Biochemist: The target is an archaeal flagellar protein with a FlaD/E domain, and the binder is a nanobody.

Target sequence: MSAEGEDRDARIEALGDRAREERERFDPPSDPDERALSYLREGLWPVLAVYIEARSSGERLSRAEHAALEDALNEWLELYALCYGVGIDSEFSVRETAELFVETHNIRDTAQLLTHVPARR

Starting nanobody: EVQLVESGGGLVQAGGSLRLSCAASGSIFRIGDLRWYRQAPGKQRELVASITSDGSADYVDSVKGRFTISRDNAENTLYLQMNSLKPEDTAVYYCWDRWARYLFGEYWGQGTQVTVSS

The two are predicted to dock like this:
Amino acid sequence: MSAEGEDRDARIEALGDRAREERERFDPPSDPDERALSYLREGLWPVLAVYIEARSSGERLSRAEHAALEDALNEWLELYALCYGVGIDSEFSVRETAELFVETHNIRDTAQLLTHVPARR
Amino acid sequence: EVQLVESGGGLVQAGGSLRLSCAASGSIFRIGDLRWYRQAPGKQRELVASITSDGSADYVDSVKGRFTISRDNAENTLYLQMNSLKPEDTAVYYCWDRWARYLFGEYWGQGTQVTVSS
């Protein structure tokens, strides 16, 4: 295992750990939009950044790395939805999420399009 | 909140040089395409130079051969070396990061003023 692979494994583990810790201390926010956006910027984005960095460098993610990234990604999307009082069972792929993010040019639009939270009319 | 901070501008005589810097928080810079823009008084903001995450650079014709864009991913810093400055280069200079734009929407820092006297 290369030194770069060990660093990436640690990043992925920390991302999942942070999501689980945040879930344990979650309380409904007085400003759902602000908290939701902070989860996207500080939680979801670092997950996507690991994936995008690997793709841009030509490195392949292992099956275990892919699964861990998708677990972290979906935990952050579930936290995002909880800010609006919505429980979701999130099972989005990291690849499809990153592609949508690149297409929308907007992290908030990405989360809303994936989760349909908050509802729009 | 502080996301992009430009520095290194100043007053310089024509023919002189300046080196601009842009710092950003977090890991945003190390995997993003980065750019310098400038805005002269009364004009629209215009692209000056861009650099990809792997170091491939591109320039508008008016600055080719005089300006060099570079990045230091370890320090999360973007640079613009400006040589052979002309009065027409007088502007406020702004850095730009694709991922920061996607995360925060349209956002420009205060920029750094470059003034080139004849």
């Amino acid at each position: 295992m290369s030194a770069e692979g060990e660093d990436r494994d640690a990043r992925i583990e920390a991302l999942g750990d942070r999501a689980r810790e945040e879930r344990e201390r979650f309380d409904p926010p007085s400003d759902p939009d602000e908290r939701a956006l902070s989860y996207l910027r500080e939680g979801l984005w670092p997950v996507l950044a690991v994936y995008i960095e690997a793709r841009s460098s030509g490195e392949r993610l292992s099956r275990a790395e892919h699964a861990a990234l998708e677990d972290a990604l979906n935990e952050w999307l579930e936290l995002y939805a909880l800010c609006y009082g919505v429980g979701i069972d999130s099972e989005f792929s990291v690849r499809e999420t990153a592609e949508l993010f690149v297409e929308t040019h907007n992290i908030r639009d990405t989360a809303q399009l994936l989760t349909h939270v908050p509802a729009r009319r | 909140e502080v996301q992009l901070v430009e520095s290194g501008g100043g007053l310089v005589q024509a023919g002189g040089s300046l080196r601009l810097s842009c710092a950003a928080s977090g890991s945003i810079f190390r995997i993003g395409d980065l750019r310098w823009y400038r805005q002269a008084p009364g004009k629209q903001r215009e692209l000056v130079a861009s650099i990809t995450s792997d170091g491939s650079a591109d320039y508008v014709d008016s600055v080719k051969g005089r300006f060099t864009i570079s990045r230091d991913n370890a320090e999360n810093t973007l640079y613009l070396q400006m040589n052979s400055l002309k009065p027409e280069d007088t502007a406020v200079y702004y850095c730009w990061d694709r991922w920061a734009r996607y995360l925060f929407g349209e956002y420009w820092g205060q920029g750094t003023q470059v003034t080139v006297s004849s």

Where is the site?

Structural biologist: It spans the target's helical residues R41, W45, A49, I52, E53, S56, F101, V102 and I107, plus loop residues H105 and N106. Numbering is sequential along each chain, not an antibody scheme. All structures and binding changes here are computed, and none is confirmed by measurement.

Biochemist: Each design alters the baseline, the best nanobody so far. Take I28L in CDR1 with L103R and F104D in CDR3. I28 grazes target W45, L103 rests on target W45 and I107, and both L103 and F104 contact target R41. Do these changes hurt binding?

Structural biologist: Yes, predicted binding suffers badly, and no reliable pose emerges. Charges may suit this greasy patch poorly, but no single change can be blamed.

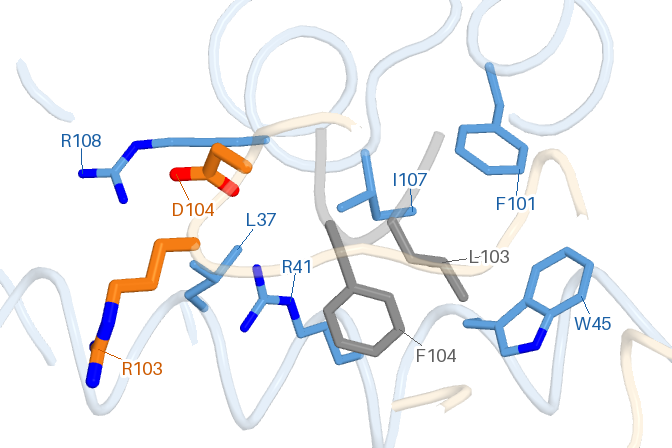
L103R and F104D near target R41, W45 and I107, with old side chains gray, new ones orange and target residues blue. Dashes in these pictures mark polar contacts in a single prediction; the discussion ignores those that don't recur across predictions.

Biochemist: Next come I31L, Y102P and L103F. I31 touches target W45, A49 and E53. Y102 lies against target F101 and H105, its backbone hydrogen-bonded to that of target I107. Is binding increased, decreased or unchanged?

Structural biologist: Sharply decreased in the prediction, with no dependable pose. Proline lacks both an aromatic ring and a backbone NH, though the other changes may contribute.

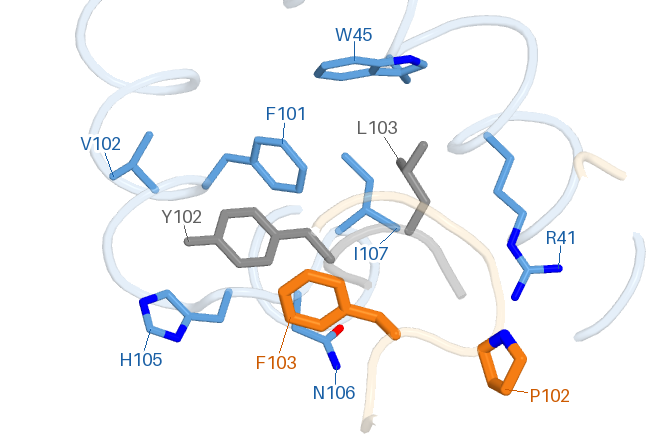
L103F and Y102P near target W45, F101, H105 and I107.

Biochemist: Does I31L alone, at that contact with target W45, A49 and E53, bind less or more tightly?

Structural biologist: More tightly, as modelled, so it becomes the baseline. L31 only brushes target E53, so its contacts don't explain the gain.

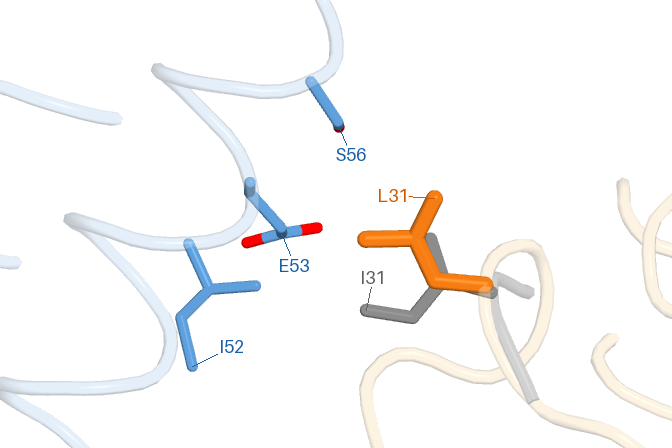
I31L beside target I52, E53 and S56.

Biochemist: Would L31T, Y102E and L103R give a better binder? L31 skims target E53, Y102 meets target F101 and H105, and L103 now touches target W45, F101 and I107.

Structural biologist: No, a far worse one is predicted, without a credible pose. Putting charges against hydrophobic surface is a plausible cause.

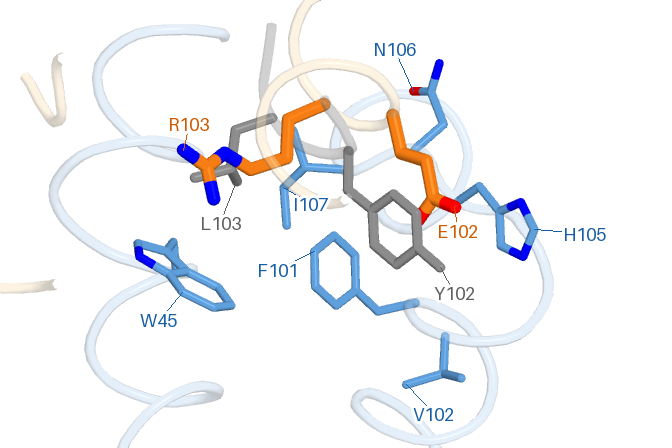
L103R and Y102E near target W45, F101, H105 and I107.

Biochemist: Is combining I28M, R30H and Y102R neutral? I28 leans on target W45, and Y102 on target F101 and H105. R30, initially salt-bridged to target E53, now just grazes it.

Structural biologist: No, it's computed to be very detrimental, and the pose is uncertain. Both loops change, so the cause is unresolved.

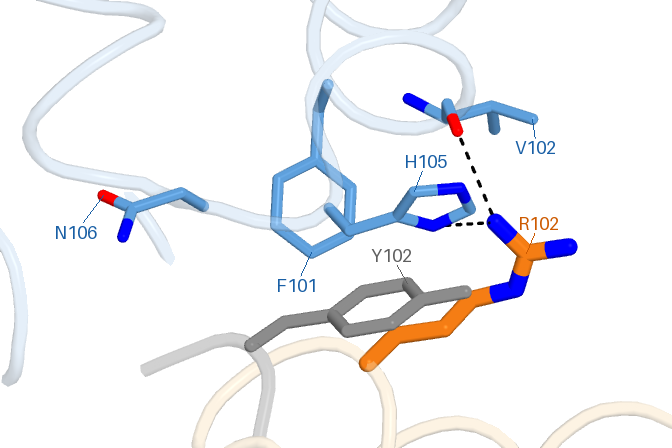
Y102R near target F101, V102 and H105.

Biochemist: Consider L31I, L34M and Y102L. L31 brushes target E53, L34 has no lasting contact, and Y102 sits against target F101 and H105. Does binding suffer?

Structural biologist: Yes, severely, by prediction, with no convincing pose. This undoes the earlier gain and removes an aromatic ring, and either could matter.

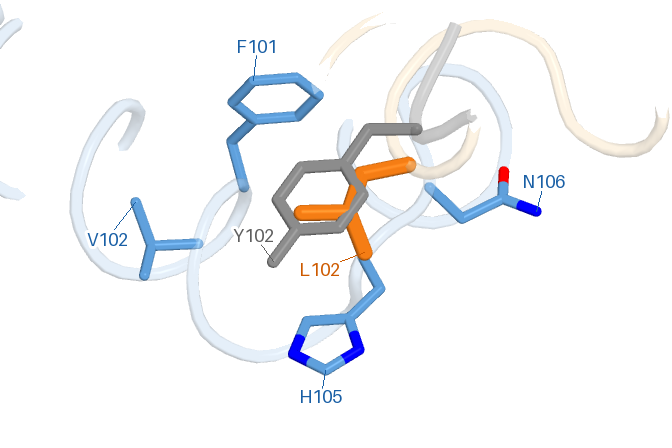
Y102L near target F101, V102 and H105.

Biochemist: How would you classify Y102R alone, replacing the ring against target F101 and H105?

Structural biologist: Predicted binding is greatly decreased, and no pose is trustworthy. A flexible, charged chain probably substitutes poorly for a flat ring.

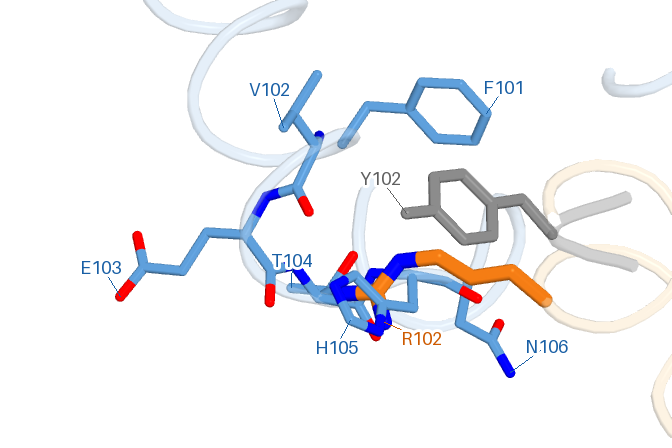
Y102R beside target F101, H105 and N106.

Biochemist: Y102L alone keeps that contact with target F101 and H105 hydrophobic. Weaker or tighter?

Structural biologist: Much weaker, as computed, again without a settled pose. Hydrophobicity seems insufficient, which points to the ring's shape.

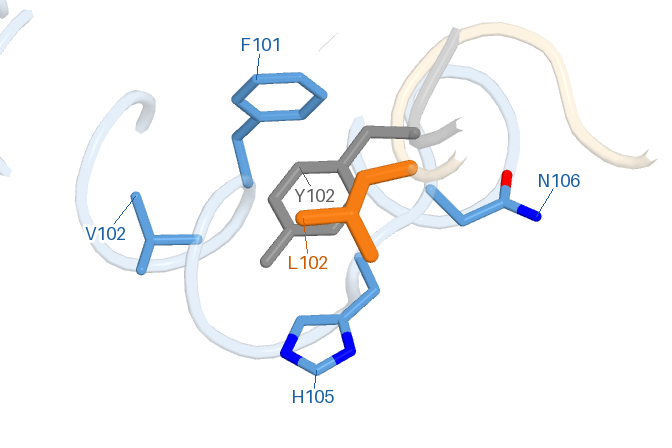
Y102L beside target F101, H105 and N106.

Biochemist: Would R30Q, where the arginine only skims target E53, improve on the baseline?

Structural biologist: No, it's predicted to be far worse, with no reliable placement. So slight a contact doesn't explain so large a loss.

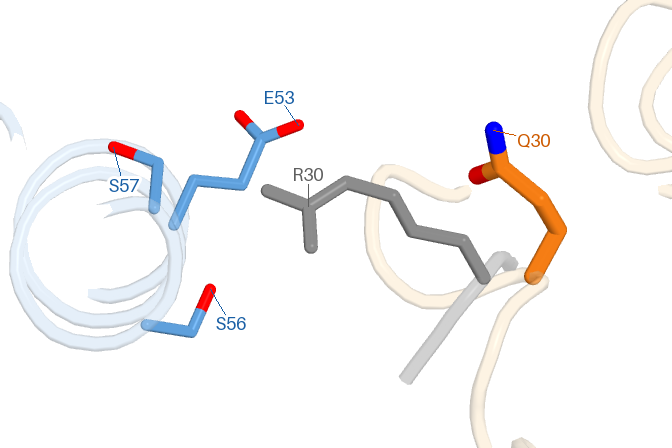
R30Q near target E53, S56 and S57.

Biochemist: Is Y102N, putting an amide in place of the ring on target F101 and H105, neutral?

Structural biologist: No, it's strongly detrimental in the model, leaving the pose in doubt. Asparagine can hydrogen-bond but is probably too small and polar to cover those rings.

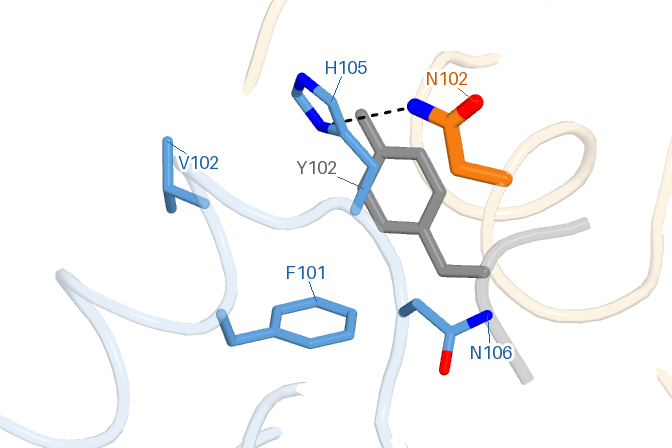
Y102N beside target F101, V102 and H105.

Biochemist: Now R98M, L103V and F104W, all in CDR3. R98 grazes target V102. L103 touches target W45, F101 and I107, with a backbone hydrogen bond to target R41, on which F104 rests. Do they hurt?

Structural biologist: No, they're predicted to help, and all three join the baseline. M98 makes no persistent contact. V103 keeps leucine's contacts and also packs against target R41, while W104 reaches both R41 and W45 of the target. A compact residue beside a broader ring may fit better, but the credit can't be divided.

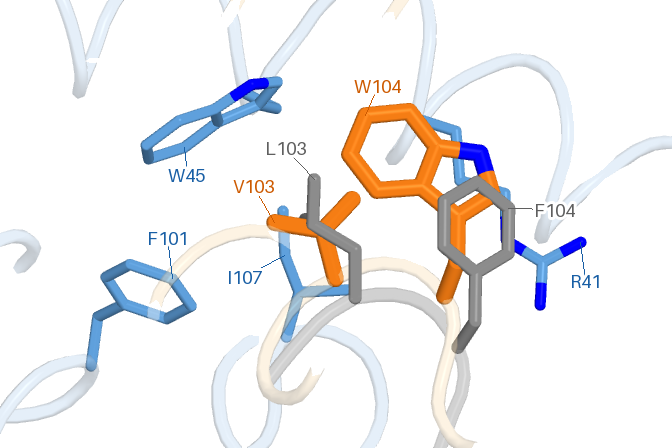
L103V and F104W against target R41, W45, F101 and I107.

Biochemist: In this baseline, Y102 also hydrogen-bonds to target H105. Does Y102F increase binding, decrease it or leave it unchanged?

Structural biologist: Essentially unchanged, by prediction, so tyrosine stays. F102 loses that bond but keeps the packing on target F101 and H105 and the backbone bond to target I107. The ring apparently matters more than the hydroxyl.

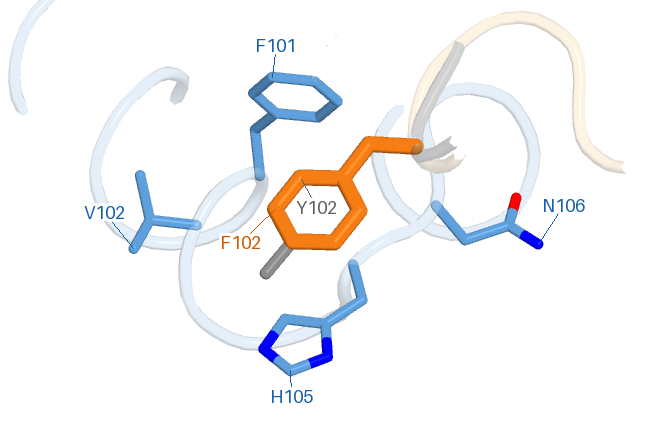
Y102F against target F101, V102 and H105.

Biochemist: Take R30G, L31Y and Y102D. R30 again forms its salt bridge with target E53, L31 touches target I52, E53 and S56, and Y102 holds target F101 and H105. Less or more tightly bound?

Structural biologist: Far less tightly, as modelled, with no credible pose. Losing the ring at 102 could suffice, so this says little about the CDR1 changes.

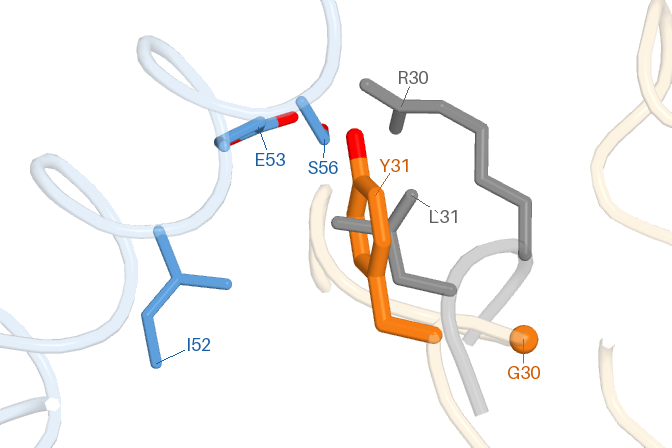
L31Y and R30G near target I52, E53 and S56.

Biochemist: Would R30F alone, giving up the salt bridge to target E53, make a better binder?

Structural biologist: No, an equivalent one is predicted, and it isn't kept. F30 has no stable contact. Nanobody I28 leaves target W45 and I52, while nanobody S27 hydrogen-bonds to target E42 and W45, and nanobody F29 settles on target W45. That rearrangement may compensate. Glutamine fared badly here on an earlier baseline, but arginine doesn't look indispensable.

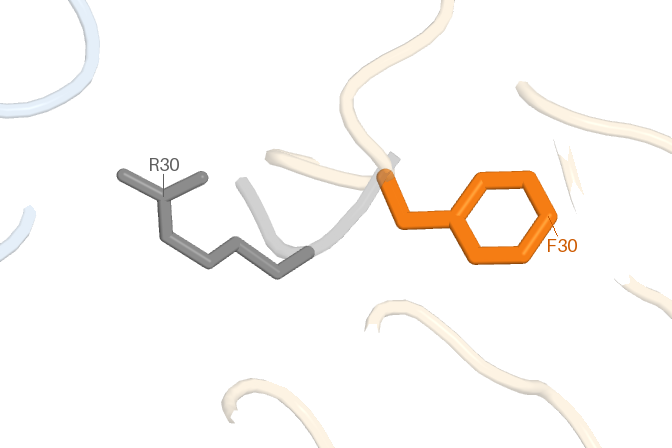
R30F, with no target residue close enough to draw.

Biochemist: Is Y102N neutral on this baseline, where tyrosine both packs against and hydrogen-bonds to target H105?

Structural biologist: No, the prediction is again much worse, with no dependable pose. The changes nearby evidently don't make up for the ring.

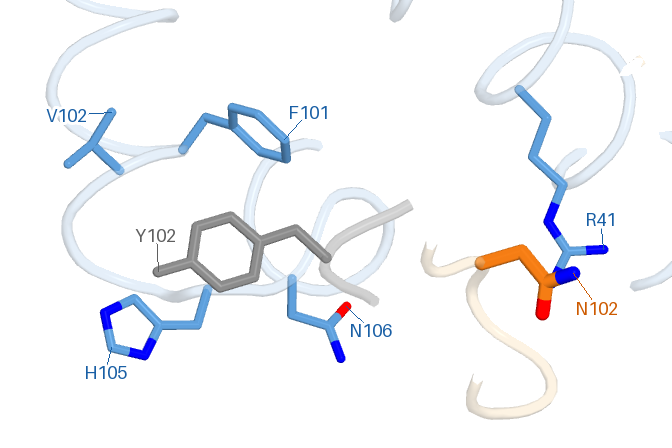
Y102N near target F101, H105 and N106.

Biochemist: A100 in CDR3 makes no sustained contact with the target. Does A100L hurt?

Structural biologist: No, it helps predicted binding and enters the baseline. L100 makes no sustained contact either, so the contacts offer no explanation. It might steady the loop.

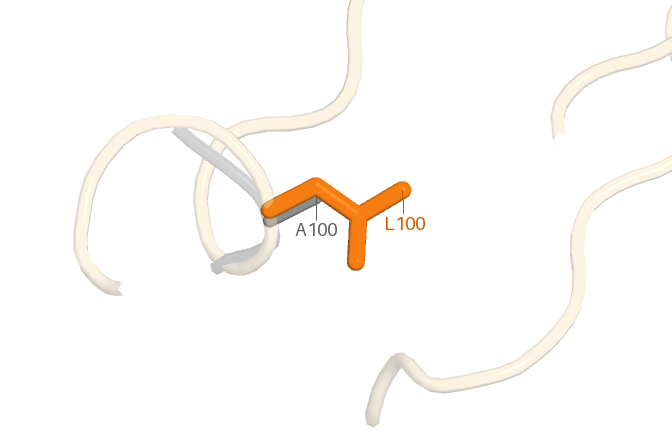
A100L, with no target residue within drawing range.

Biochemist: Classify L31V, Y102F and V103F together. L31 touches target I52 and S56, Y102 meets target F101 and H105, and V103 sits among target R41, W45, F101 and I107.

Structural biologist: Computed binding is steeply decreased, and the pose is unreliable. Y102F was tolerated earlier, so suspicion falls on crowding at 103 or the shorter side chain at 31, neither tested alone.

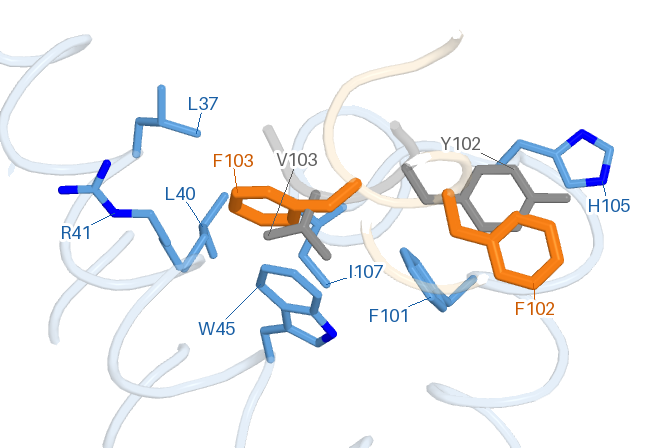
V103F and Y102F near target R41, W45, F101, H105 and I107.

Biochemist: W99 in CDR3 spans target W45, I52, F101 and V102. Does W99I bind more weakly or more tightly?

Structural biologist: Far more weakly, the prediction says. I99 retains only target W45. Nanobody L31 picks up target W45 and E53, but nanobody I28 loses target W45, A49 and I52. Isoleucine seems too small to bridge the surface that the indole covers.

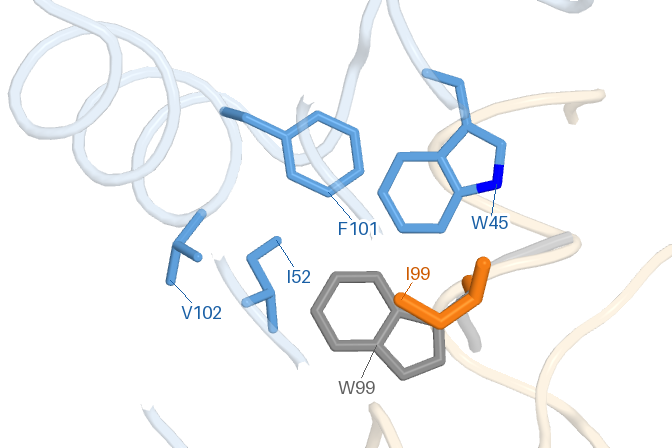
W99I among target W45, I52, F101 and V102.

Biochemist: Would L31F, where leucine rests on target I52 and S56, give a better binder?

Structural biologist: No, about the same in the model, so leucine stays. F31 touches target E53, S56 and S57 but leaves I52, apparently trading one contact surface for another.

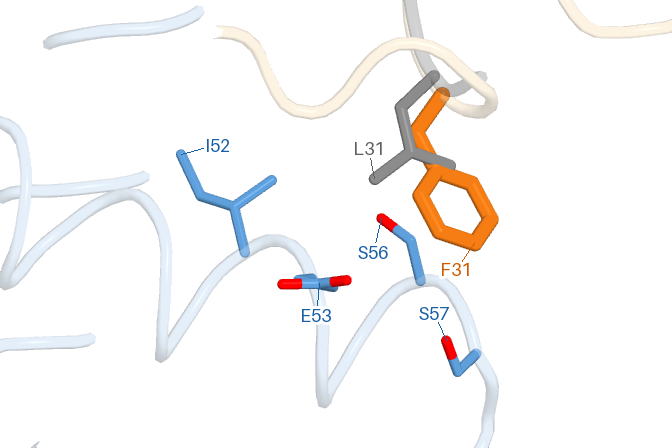
L31F beside target I52, E53, S56 and S57.

Biochemist: Which design is best overall?

Structural biologist: The one carrying I31L, R98M, A100L, L103V and F104W. It's predicted to bind far better than the start, with a confidently modelled interface.

Final nanobody: EVQLVESGGGLVQAGGSLRLSCAASGSIFRLGDLRWYRQAPGKQRELVASITSDGSADYVDSVKGRFTISRDNAENTLYLQMNSLKPEDTAVYYCWDMWLRYVWGEYWGQGTQVTVSS

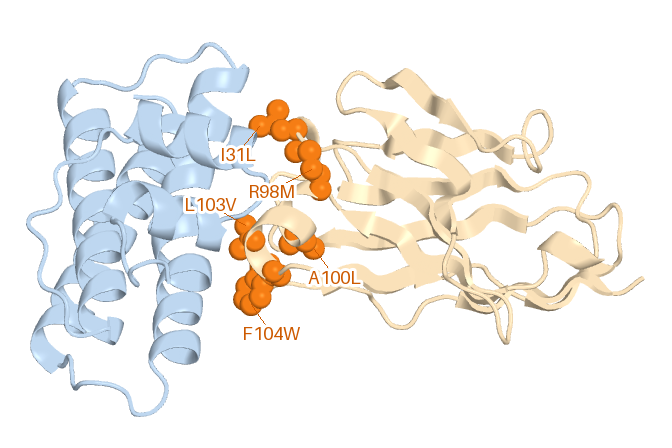
The final complex, with the target pale blue, the nanobody pale orange and side chains that differ from the start as orange spheres.

Biochemist: So what does this target want from a binder?

Structural biologist: The predictions favor a largely hydrophobic surface built around two CDR3 rings. Tryptophan at 99 spans target W45, I52, F101 and V102. Tyrosine or phenylalanine at 102 lies against target F101 and H105, with its backbone bonded to target I107. Valine at 103 and tryptophan at 104, favored as a set with M98, cover target R41. Leucine at 100 helps without steady contact.

In CDR1, I28 lies along target W45, A49, I52 and E53, and position 31 does well with leucine or phenylalanine near target S56. The salt bridge from nanobody R30 appears optional, though replacing that residue can be costly.

Above all, the predictions argue against shrinking W99 or putting a nonaromatic residue at 102. Arginine or phenylalanine at 103 and aspartate at 104 also look risky, but that evidence comes only from combined changes.